Researcher: Our target is a ribosomal L7Ae/L30e/S12e/Gadd45 family protein from Lactobacillaceae. The site is a helical face where greasy side chains sit among lysines and arginines, so a binder has to cover oil and answer positive charge at once. How does a nanobody do both? Here are the sequences, numbered sequentially along each chain rather than by an antibody scheme.

Target: MNNQKYLNLIGIAKRAGKVVTGEAIILNAIRKHHVALLIIASDTGQATTKKFIDKAGSYNVTYHHLITRQQLSDAIGAPRTMIGITDRGFAKKLTEIKNN
Starting nanobody: QVQLQESGGGLVQAGGSLRLSCVASGRTSSLAYAVWFRQAPGKERKFVAAIADTITMYAESVKGRFTISRDNAKNTVHLQMNSLKPEDTAVYYCHSRDYRTLADYWGKGTQVTVSS

In silico complex, binder last:
């Protein structure tokens, strides 16, 4: 997987207004089917990781658990352990980059 | 340091076309991507189109009408805008980010006005 292409696209998605942040906001967005892709930093604590992966699974939301908190935060421009991608086009491209 | 300069804006009738350019100068070798945003008076800045390497993304409102492209030899990104509508009226901004230093760069903008 090309991490820099992946991180760049996250950065674009954030600036395009296609990212939601904050655990409560992300959970609510998942319940409302507004999250096309959940991205969780690979170094997130086990309990939080399980909580969000289980929630994503319950609502058939794809998740990625690949990049570190530092990488995610650098791409976003603020400290973040997880984000929700709200746009299906961005989610599709991020998944395509992940699989290559 | 990097400077971004937009050009190509102007007044055009609905249905017409404009081609915007964004020229990057300075230490450009690690710029990750280029993005076009637009901002109408009193409104928030909105995403229009982006290009990173071979990947292009477009806002739904401009798909099929706008095309983003890059000329790496001239450090220039273009936005070809066809079938323009009055709702495309805005100041268009070019944005990029250095992936090594994490610095964000913005141009000063170019006005696009589409009359009915």
């Amino acid at each position: 997987m090309n991490n820099q292409k992946y991180l760049n696209l996250i950065g674009i998605a954030k600036r395009a207004g296609k990212v939601v942040t904050g655990e409560a906001i992300i959970l609510n967005a998942i319940r409302k089917h507004h999250v096309a892709l959940l991205i969780i930093a690979s170094d997130t604590g086990q309990a939080t990781t399980k909580k969000f992966i289980d929630k994503a699974g319950s609502y058939n939301v794809t998740y990625h658990h690949l990049i570190t908190r530092q990488q995610l935060s650098d791409a976003i421009g603020a400290p973040r352990t997880m984000i929700g991608i709200t746009d299906r086009g961005f989610a599709k491209k991020l998944t395509e980059i992940k699989n290559n | 340091q990097v400077q971004l300069q937009e050009s190509g804006g102007g007044l055009v009738q609905a249905g017409g076309s404009l081609r915007l350019s964004c020229v990057a100068s300075g230490r450009t070798s690690s710029l990750a991507y280029a993005v076009w945003f637009r901002q109408a008076p009193g409104k928030e800045r909105k995403f229009v189109a982006a290009i990173a390497d071979t990947i292009t993304m477009y806002a739904e409102s401009v798909k099929g009408r706008f095309t983003i492209s890059r000329d790496n030899a001239k450090n220039t990104v273009h936005l070809q805008m066809n079938s323009l509508k009055p709702e495309d009226t805005a100041v268009y901004y070019c944005h990029s980010r250095d992936y090594r230093t994490l610095a964000d760069y913005w141009g000063k903008g170019t006005q696009v006005t589409v009359s009915s």

Modeller: Everything I say comes from model predictions, structures and outcomes alike; nothing has been measured at the bench. In the starting model, binder residues Y33, V35 and A50 cover the target's I12. I55 and M57 reach the target's K93, with I55 also on I97 and M57 on G89 and F90. D53 pairs with the target's K5, and D104 with its R15. That design is the first baseline, and a mutant replaces it only if it ranks better.

Researcher: Start in CDR2. Would D53Y/M57D hurt how this binder sticks to the target?

Modeller: Yes, it's predicted to hurt badly, so the baseline stays. D53 has a salt bridge with the target's K5, and M57 lies over G89, F90 and K93. With Y53 and D57, the model finds no binding arrangement it trusts. A likely factor is that Y53 gives up the negative charge facing K5, though the two mutations can't be separated.

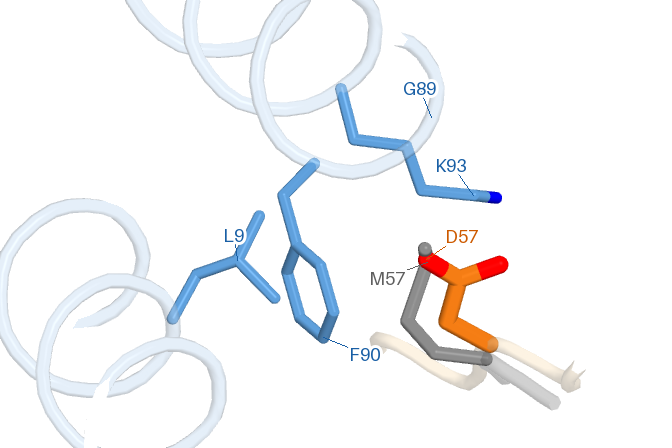
M57D in close-up, with the old side chain gray, the new one orange and the target's L9, G89, F90 and K93 blue. Only one of the repeated predictions is pictured each time, with dashes for its possible hydrogen bonds; the text goes by what most predictions agree on, which may be fewer bonds.

Researcher: Now CDR1. Can you tell me whether A32N/Y33L damages the interface between this binder and the target?

Modeller: Yes, binding is predicted to suffer greatly, and the baseline holds. A32 only grazes the target's N8, while Y33 rests on N8 and I12. The mutant's pose is too uncertain to read contacts from. L33 stays greasy but loses the aromatic ring, which may matter here.

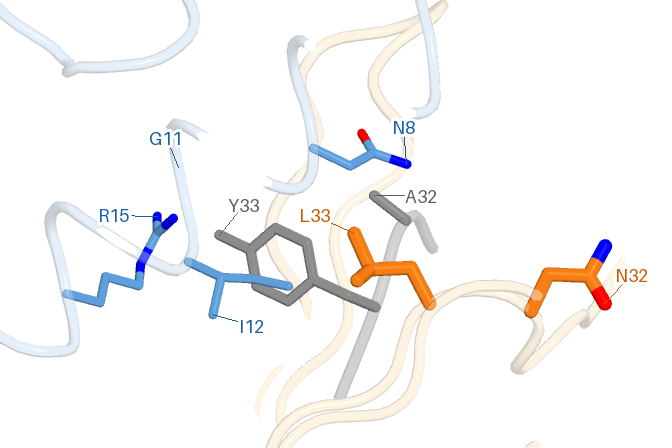
A32N and Y33L in close-up beside the target's N8, G11, I12 and R15.

Researcher: Would the Y99F/L102P mutant, both in CDR3, be preferred over the baseline?

Modeller: No; neither is predicted to bind better, and the baseline is kept. Y99 sits against the target's Q4 and L102 against its D74. F99 makes only a faint contact with Q4, and P102 has no lasting one. Those two contacts probably contribute little in this model.

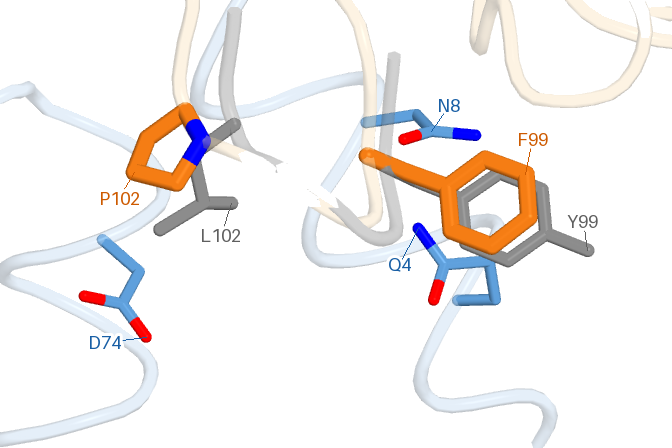
Y99F and L102P in close-up, with the target's Q4, N8 and D74.

Researcher: Would D53P/D104Q hurt how the binder holds on?

Modeller: Yes, a large loss is predicted, and the baseline is unchanged. Both salt bridges go: D53 to the target's K5, and D104 to its R15. P53 just grazes N8, and Q104 holds nothing steadily. I55 and M57 pick up the target's L9, but V35 loses I12 and M57 loses G89. The simplest inference is that this basic surface misses the two negative charges.

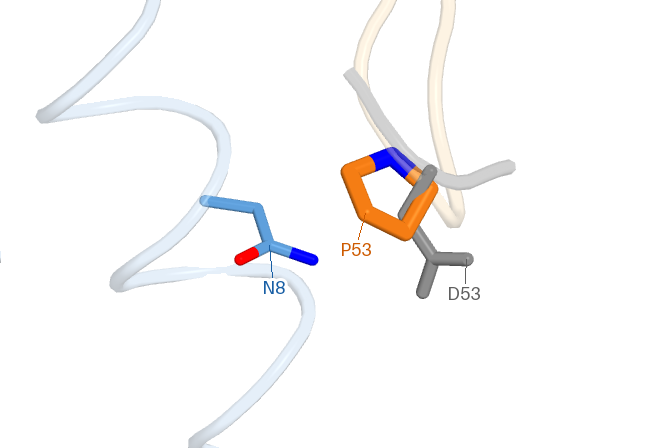
D53P in close-up near the target's N8, with the old binder laid onto the new pose.

Researcher: Can you say whether Y33Q/M57F damages the interface?

Modeller: Yes, binding likely suffers, by a wide margin in the predictions, so the baseline remains. Y33 had covered the target's N8 and I12, and M57 its G89, F90 and K93. The new pose can't be trusted in detail. Q33 swaps an aromatic ring for a polar chain, a plausible cost beside I12. The contacts don't show what F57 does.

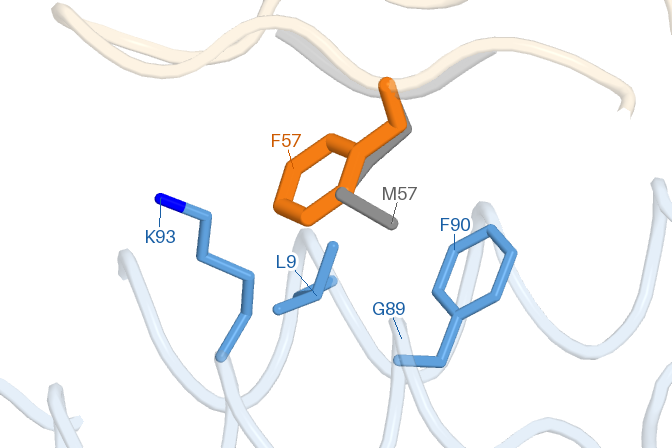
M57F in close-up with the target's L9, G89, F90 and K93, the variant laid onto the earlier design's pose.

Researcher: Would Y33S/R97D be preferred over the baseline?

Modeller: No, the baseline is predicted to bind far better and carries on. R97, in CDR3, lies against the target's R15 despite their like charges, and its side chain hydrogen-bonds to the backbone of D74. In the mutant no reliable pose emerges. S33 is small and has no ring to cover I12, which may contribute. D97 should suit R15 on charge alone, so charge doesn't explain this result.

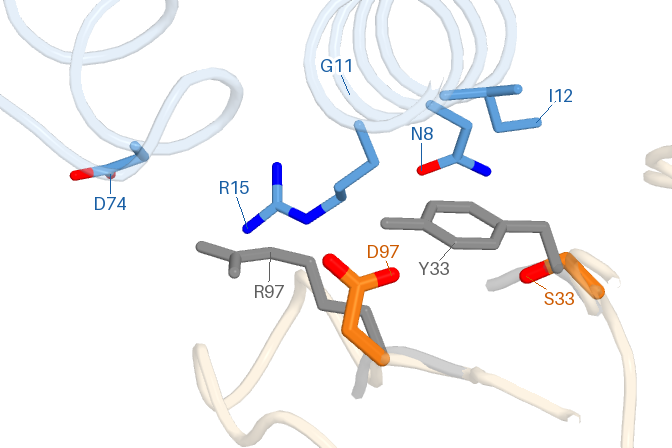
Y33S and R97D in close-up with the target's N8, G11, I12, R15 and D74, the variant laid onto the earlier design's pose.

Researcher: Would A32G/M57R hurt how this binder sticks to the target?

Modeller: Yes, it's predicted to hurt severely, and the baseline stands. A32 does little beyond touching the target's N8, whereas M57 spans G89, F90 and K93. The model can't place the mutant with confidence. R57 would bring a positive charge towards K93, a likely source of repulsion.

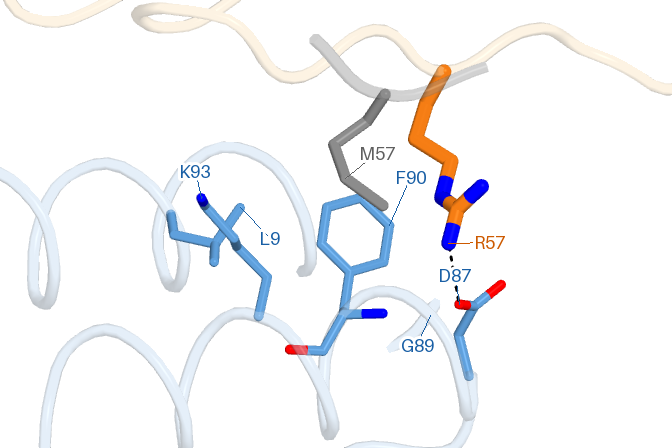
M57R in close-up with the target's L9, D87, G89, F90 and K93.

Researcher: Can you tell whether Y33F/R97I damages the interface?

Modeller: Yes, binding is expected to drop sharply, so the baseline is retained. Y33 contacts the target's N8 and I12; R97 contacts R15 and the backbone of D74. The mutant's contacts can't be read reliably. F33 keeps the ring, so the loss of R97's polar group is one suspect, but the pair was only tested together.

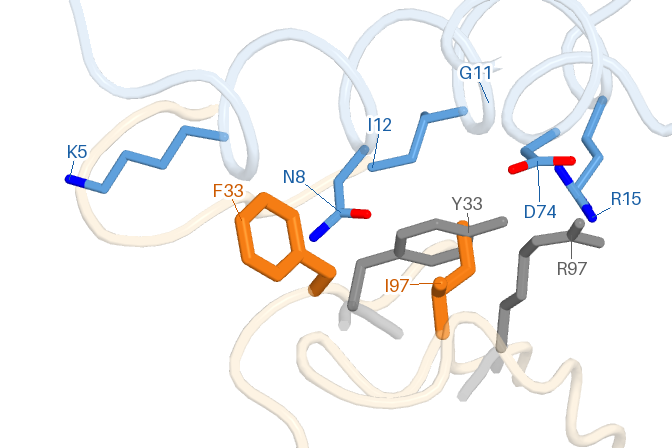
Y33F and R97I in close-up with the target's K5, N8, G11, I12, R15 and D74.

Researcher: Would Y33F/V35T be preferred over the baseline?

Modeller: No, the baseline is predicted to bind better and remains in place. F33 covers the target's K5 and N8 but no longer I12, and T35 merely skims I12, where V35 sat firmly. M57 also loses G89. Weaker greasy cover over I12 probably costs something.

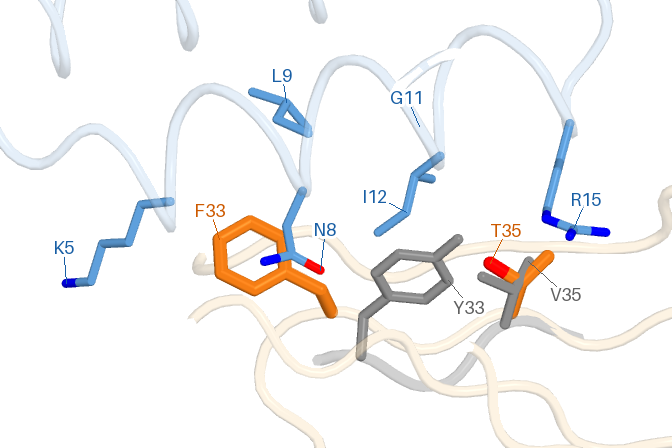
Y33F and V35T in close-up with the target's K5, N8, L9, G11, I12 and R15.

Researcher: Would Y33R/L102T hurt binding?

Modeller: Yes, heavily, by prediction, and the baseline doesn't move. R33 gains a hydrogen bond to the target's N8 but leaves I12, and T102 loses D74. Elsewhere, D53's salt bridge with K5 and R97's bond to the D74 backbone disappear. Another positive charge is probably unwelcome on a surface this basic.

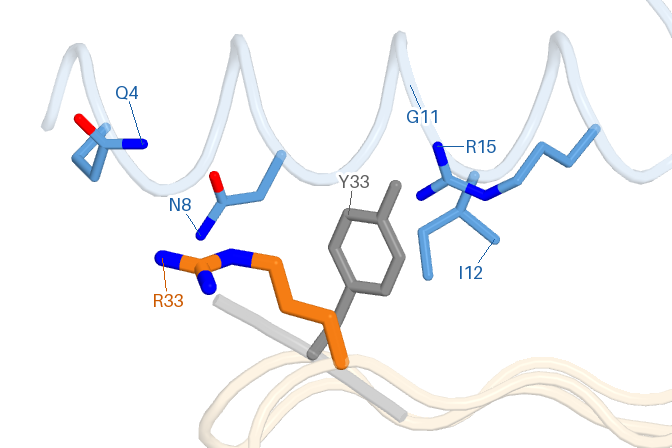
Y33R in close-up with the target's Q4, N8, G11, I12 and R15.

Researcher: Can you tell me whether T54D/A103R damages the interface?

Modeller: No, it likely benefits binding, so this mutant is the new baseline. T54, in CDR2, had no steady partner; D54 now forms the salt bridge with the target's K5, in place of its neighbour D53. In CDR3, neither A103 nor R103 holds the target steadily. A second acid near K5 may help, but the pair's gain can't be assigned to either mutation.

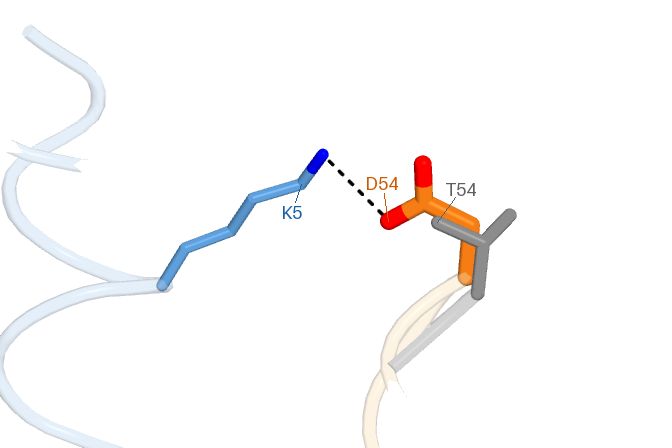
T54D in close-up beside the target's K5.

Researcher: From that baseline, would A52S/D104E be preferred?

Modeller: Yes, it's predicted to bind better and becomes the baseline. S52, in CDR2, lightly touches the target's N8 and I12, where A52 touched only I12. E104 keeps the salt bridge with R15 on a longer side chain. I55 gains L9, while V35 loses I12, D53 loses K5 and M57 loses K93. That mixed exchange doesn't really explain the gain.

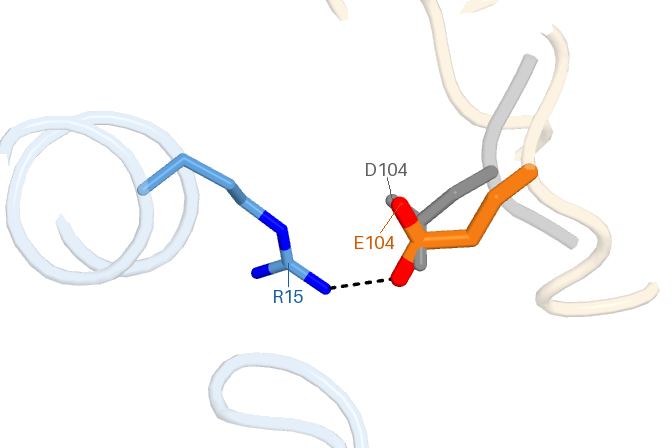
D104E in close-up beside the target's R15.

Researcher: Would Y33D/R97I hurt how this binder sticks to the target?

Modeller: Yes, it's predicted to hurt, and the baseline stays. Y33 now covers the target's N8, G11 and I12 and hydrogen-bonds to R15. D33 keeps I12 and forms a salt bridge with R15, but drops N8 and G11. I97 still lies on R15, without R97's bonds to the backbone of D74 and A75. Losing the ring at 33 may outweigh the new charge pair.

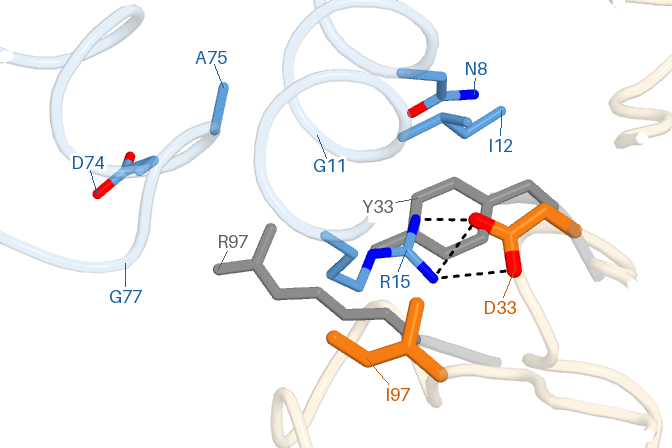
Y33D and R97I in close-up with the target's N8, G11, I12, R15, D74, A75 and G77.

Researcher: Can you tell whether Y33K/E104I damages the interface?

Modeller: Yes, binding likely suffers greatly, so the baseline is kept. K33 still covers the target's N8 and I12 but loses G11 and the hydrogen bond to R15. I104 leans on R15 without a salt bridge, and A32's backbone loses its bond to N8. Trading an acid for a greasy chain beside R15 is a probable cost.

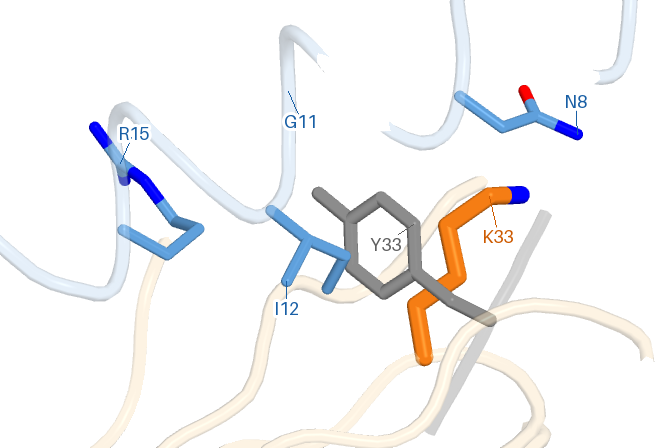
Y33K in close-up with the target's N8, G11, I12 and R15.

Researcher: Would Y33F/R97Q be preferred over the baseline?

Modeller: Yes, it's predicted to bind better, and it's carried forward. F33 covers the target's G11, I12 and R15, giving up N8 and Y33's hydrogen bond. Q97 only brushes R15, which now receives a hydrogen bond from contact with H95 and cover from F47. M57 loses G89. Q97 removes a like charge near R15 while staying polar, which may be why it fares differently from I97.

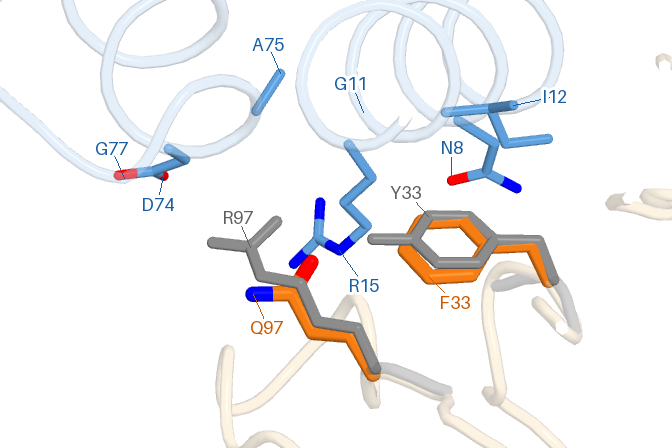
Y33F and R97Q in close-up with the target's N8, G11, I12, R15, D74, A75 and G77.

Researcher: Would D54S/L102G hurt binding?

Modeller: Yes, very much so, by prediction, and the baseline holds. D54 carries the salt bridge to the target's K5, and L102 sits against D74. No dependable pose comes back. S54 can't supply the negative charge K5 was paired with, a likely part of the loss.

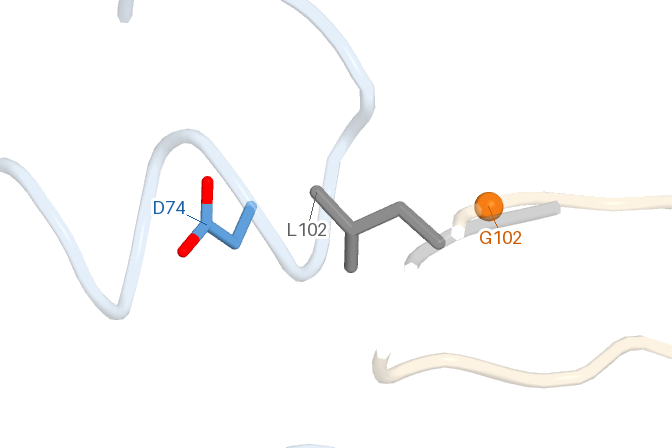
L102G in close-up beside the target's D74.

Researcher: Can you say whether V35F/I55V damages the interface?

Modeller: Yes, a large drop in binding is predicted, so the baseline stays. F35 gains the target's I12 and firmer contact with R15, but V55, being shorter, keeps K5 and L9 and loses I97. F33 swaps G11 for N8, and A32's backbone loses its bond to N8. The bulkier F35 may disturb its neighbours.

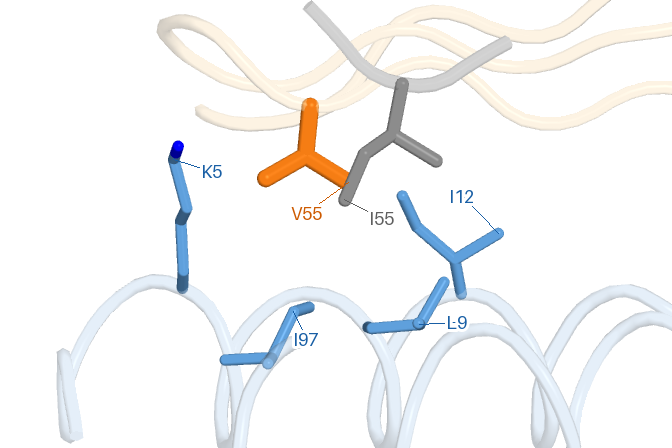
I55V in close-up with the target's K5, L9, I12 and I97.

Researcher: Which design ends up best?

Modeller: The Y33F/R97Q mutant, which also carries A52S, T54D, A103R and D104E. It's predicted to be far better than the start, with a confident interface.

Best design: QVQLQESGGGLVQAGGSLRLSCVASGRTSSLAFAVWFRQAPGKERKFVAAISDDITMYAESVKGRFTISRDNAKNTVHLQMNSLKPEDTAVYYCHSQDYRTLREYWGKGTQVTVSS

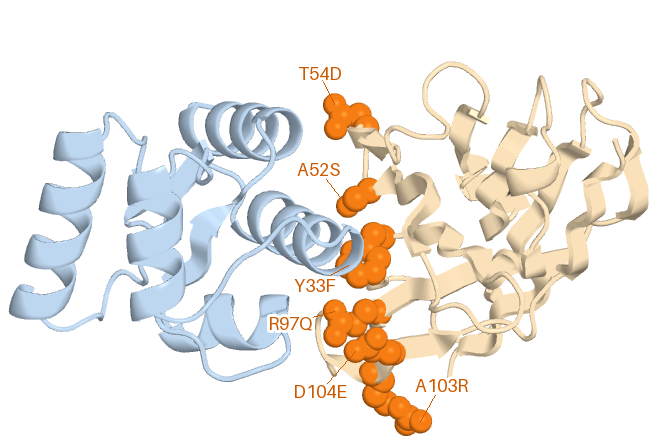
The whole final complex, with the target pale blue, the binder pale orange and the side chains changed from the start shown as orange spheres.

Researcher: So what does this target want from a binder?

Modeller: The predictions favor an aromatic at 33, over the target's I12. Every non-aromatic tried there came in a losing mutant, though always with a partner, and F33 itself won only alongside Q97. They favor acids facing the basic residues: D54 for K5, and E104 for R15. Mutants that removed these acids did much worse, again in pairs.

Keep I55 and M57 as greasy cover for L9, I97 and F90; no replacement tried at either fared well, but none was tested alone. V35 is similar: both a polar and a bulkier substitute sat in losing pairs. At 97, polar Q looks better than I or D, with its partner and the changed baseline as caveats. Positions 99 and 102 look more forgiving, since changing both together made little difference, though G102 and T102 appeared in poor mutants.

Above all, avoid adding positive charge at 33 or 57, and avoid stripping the acids that answer K5 and R15.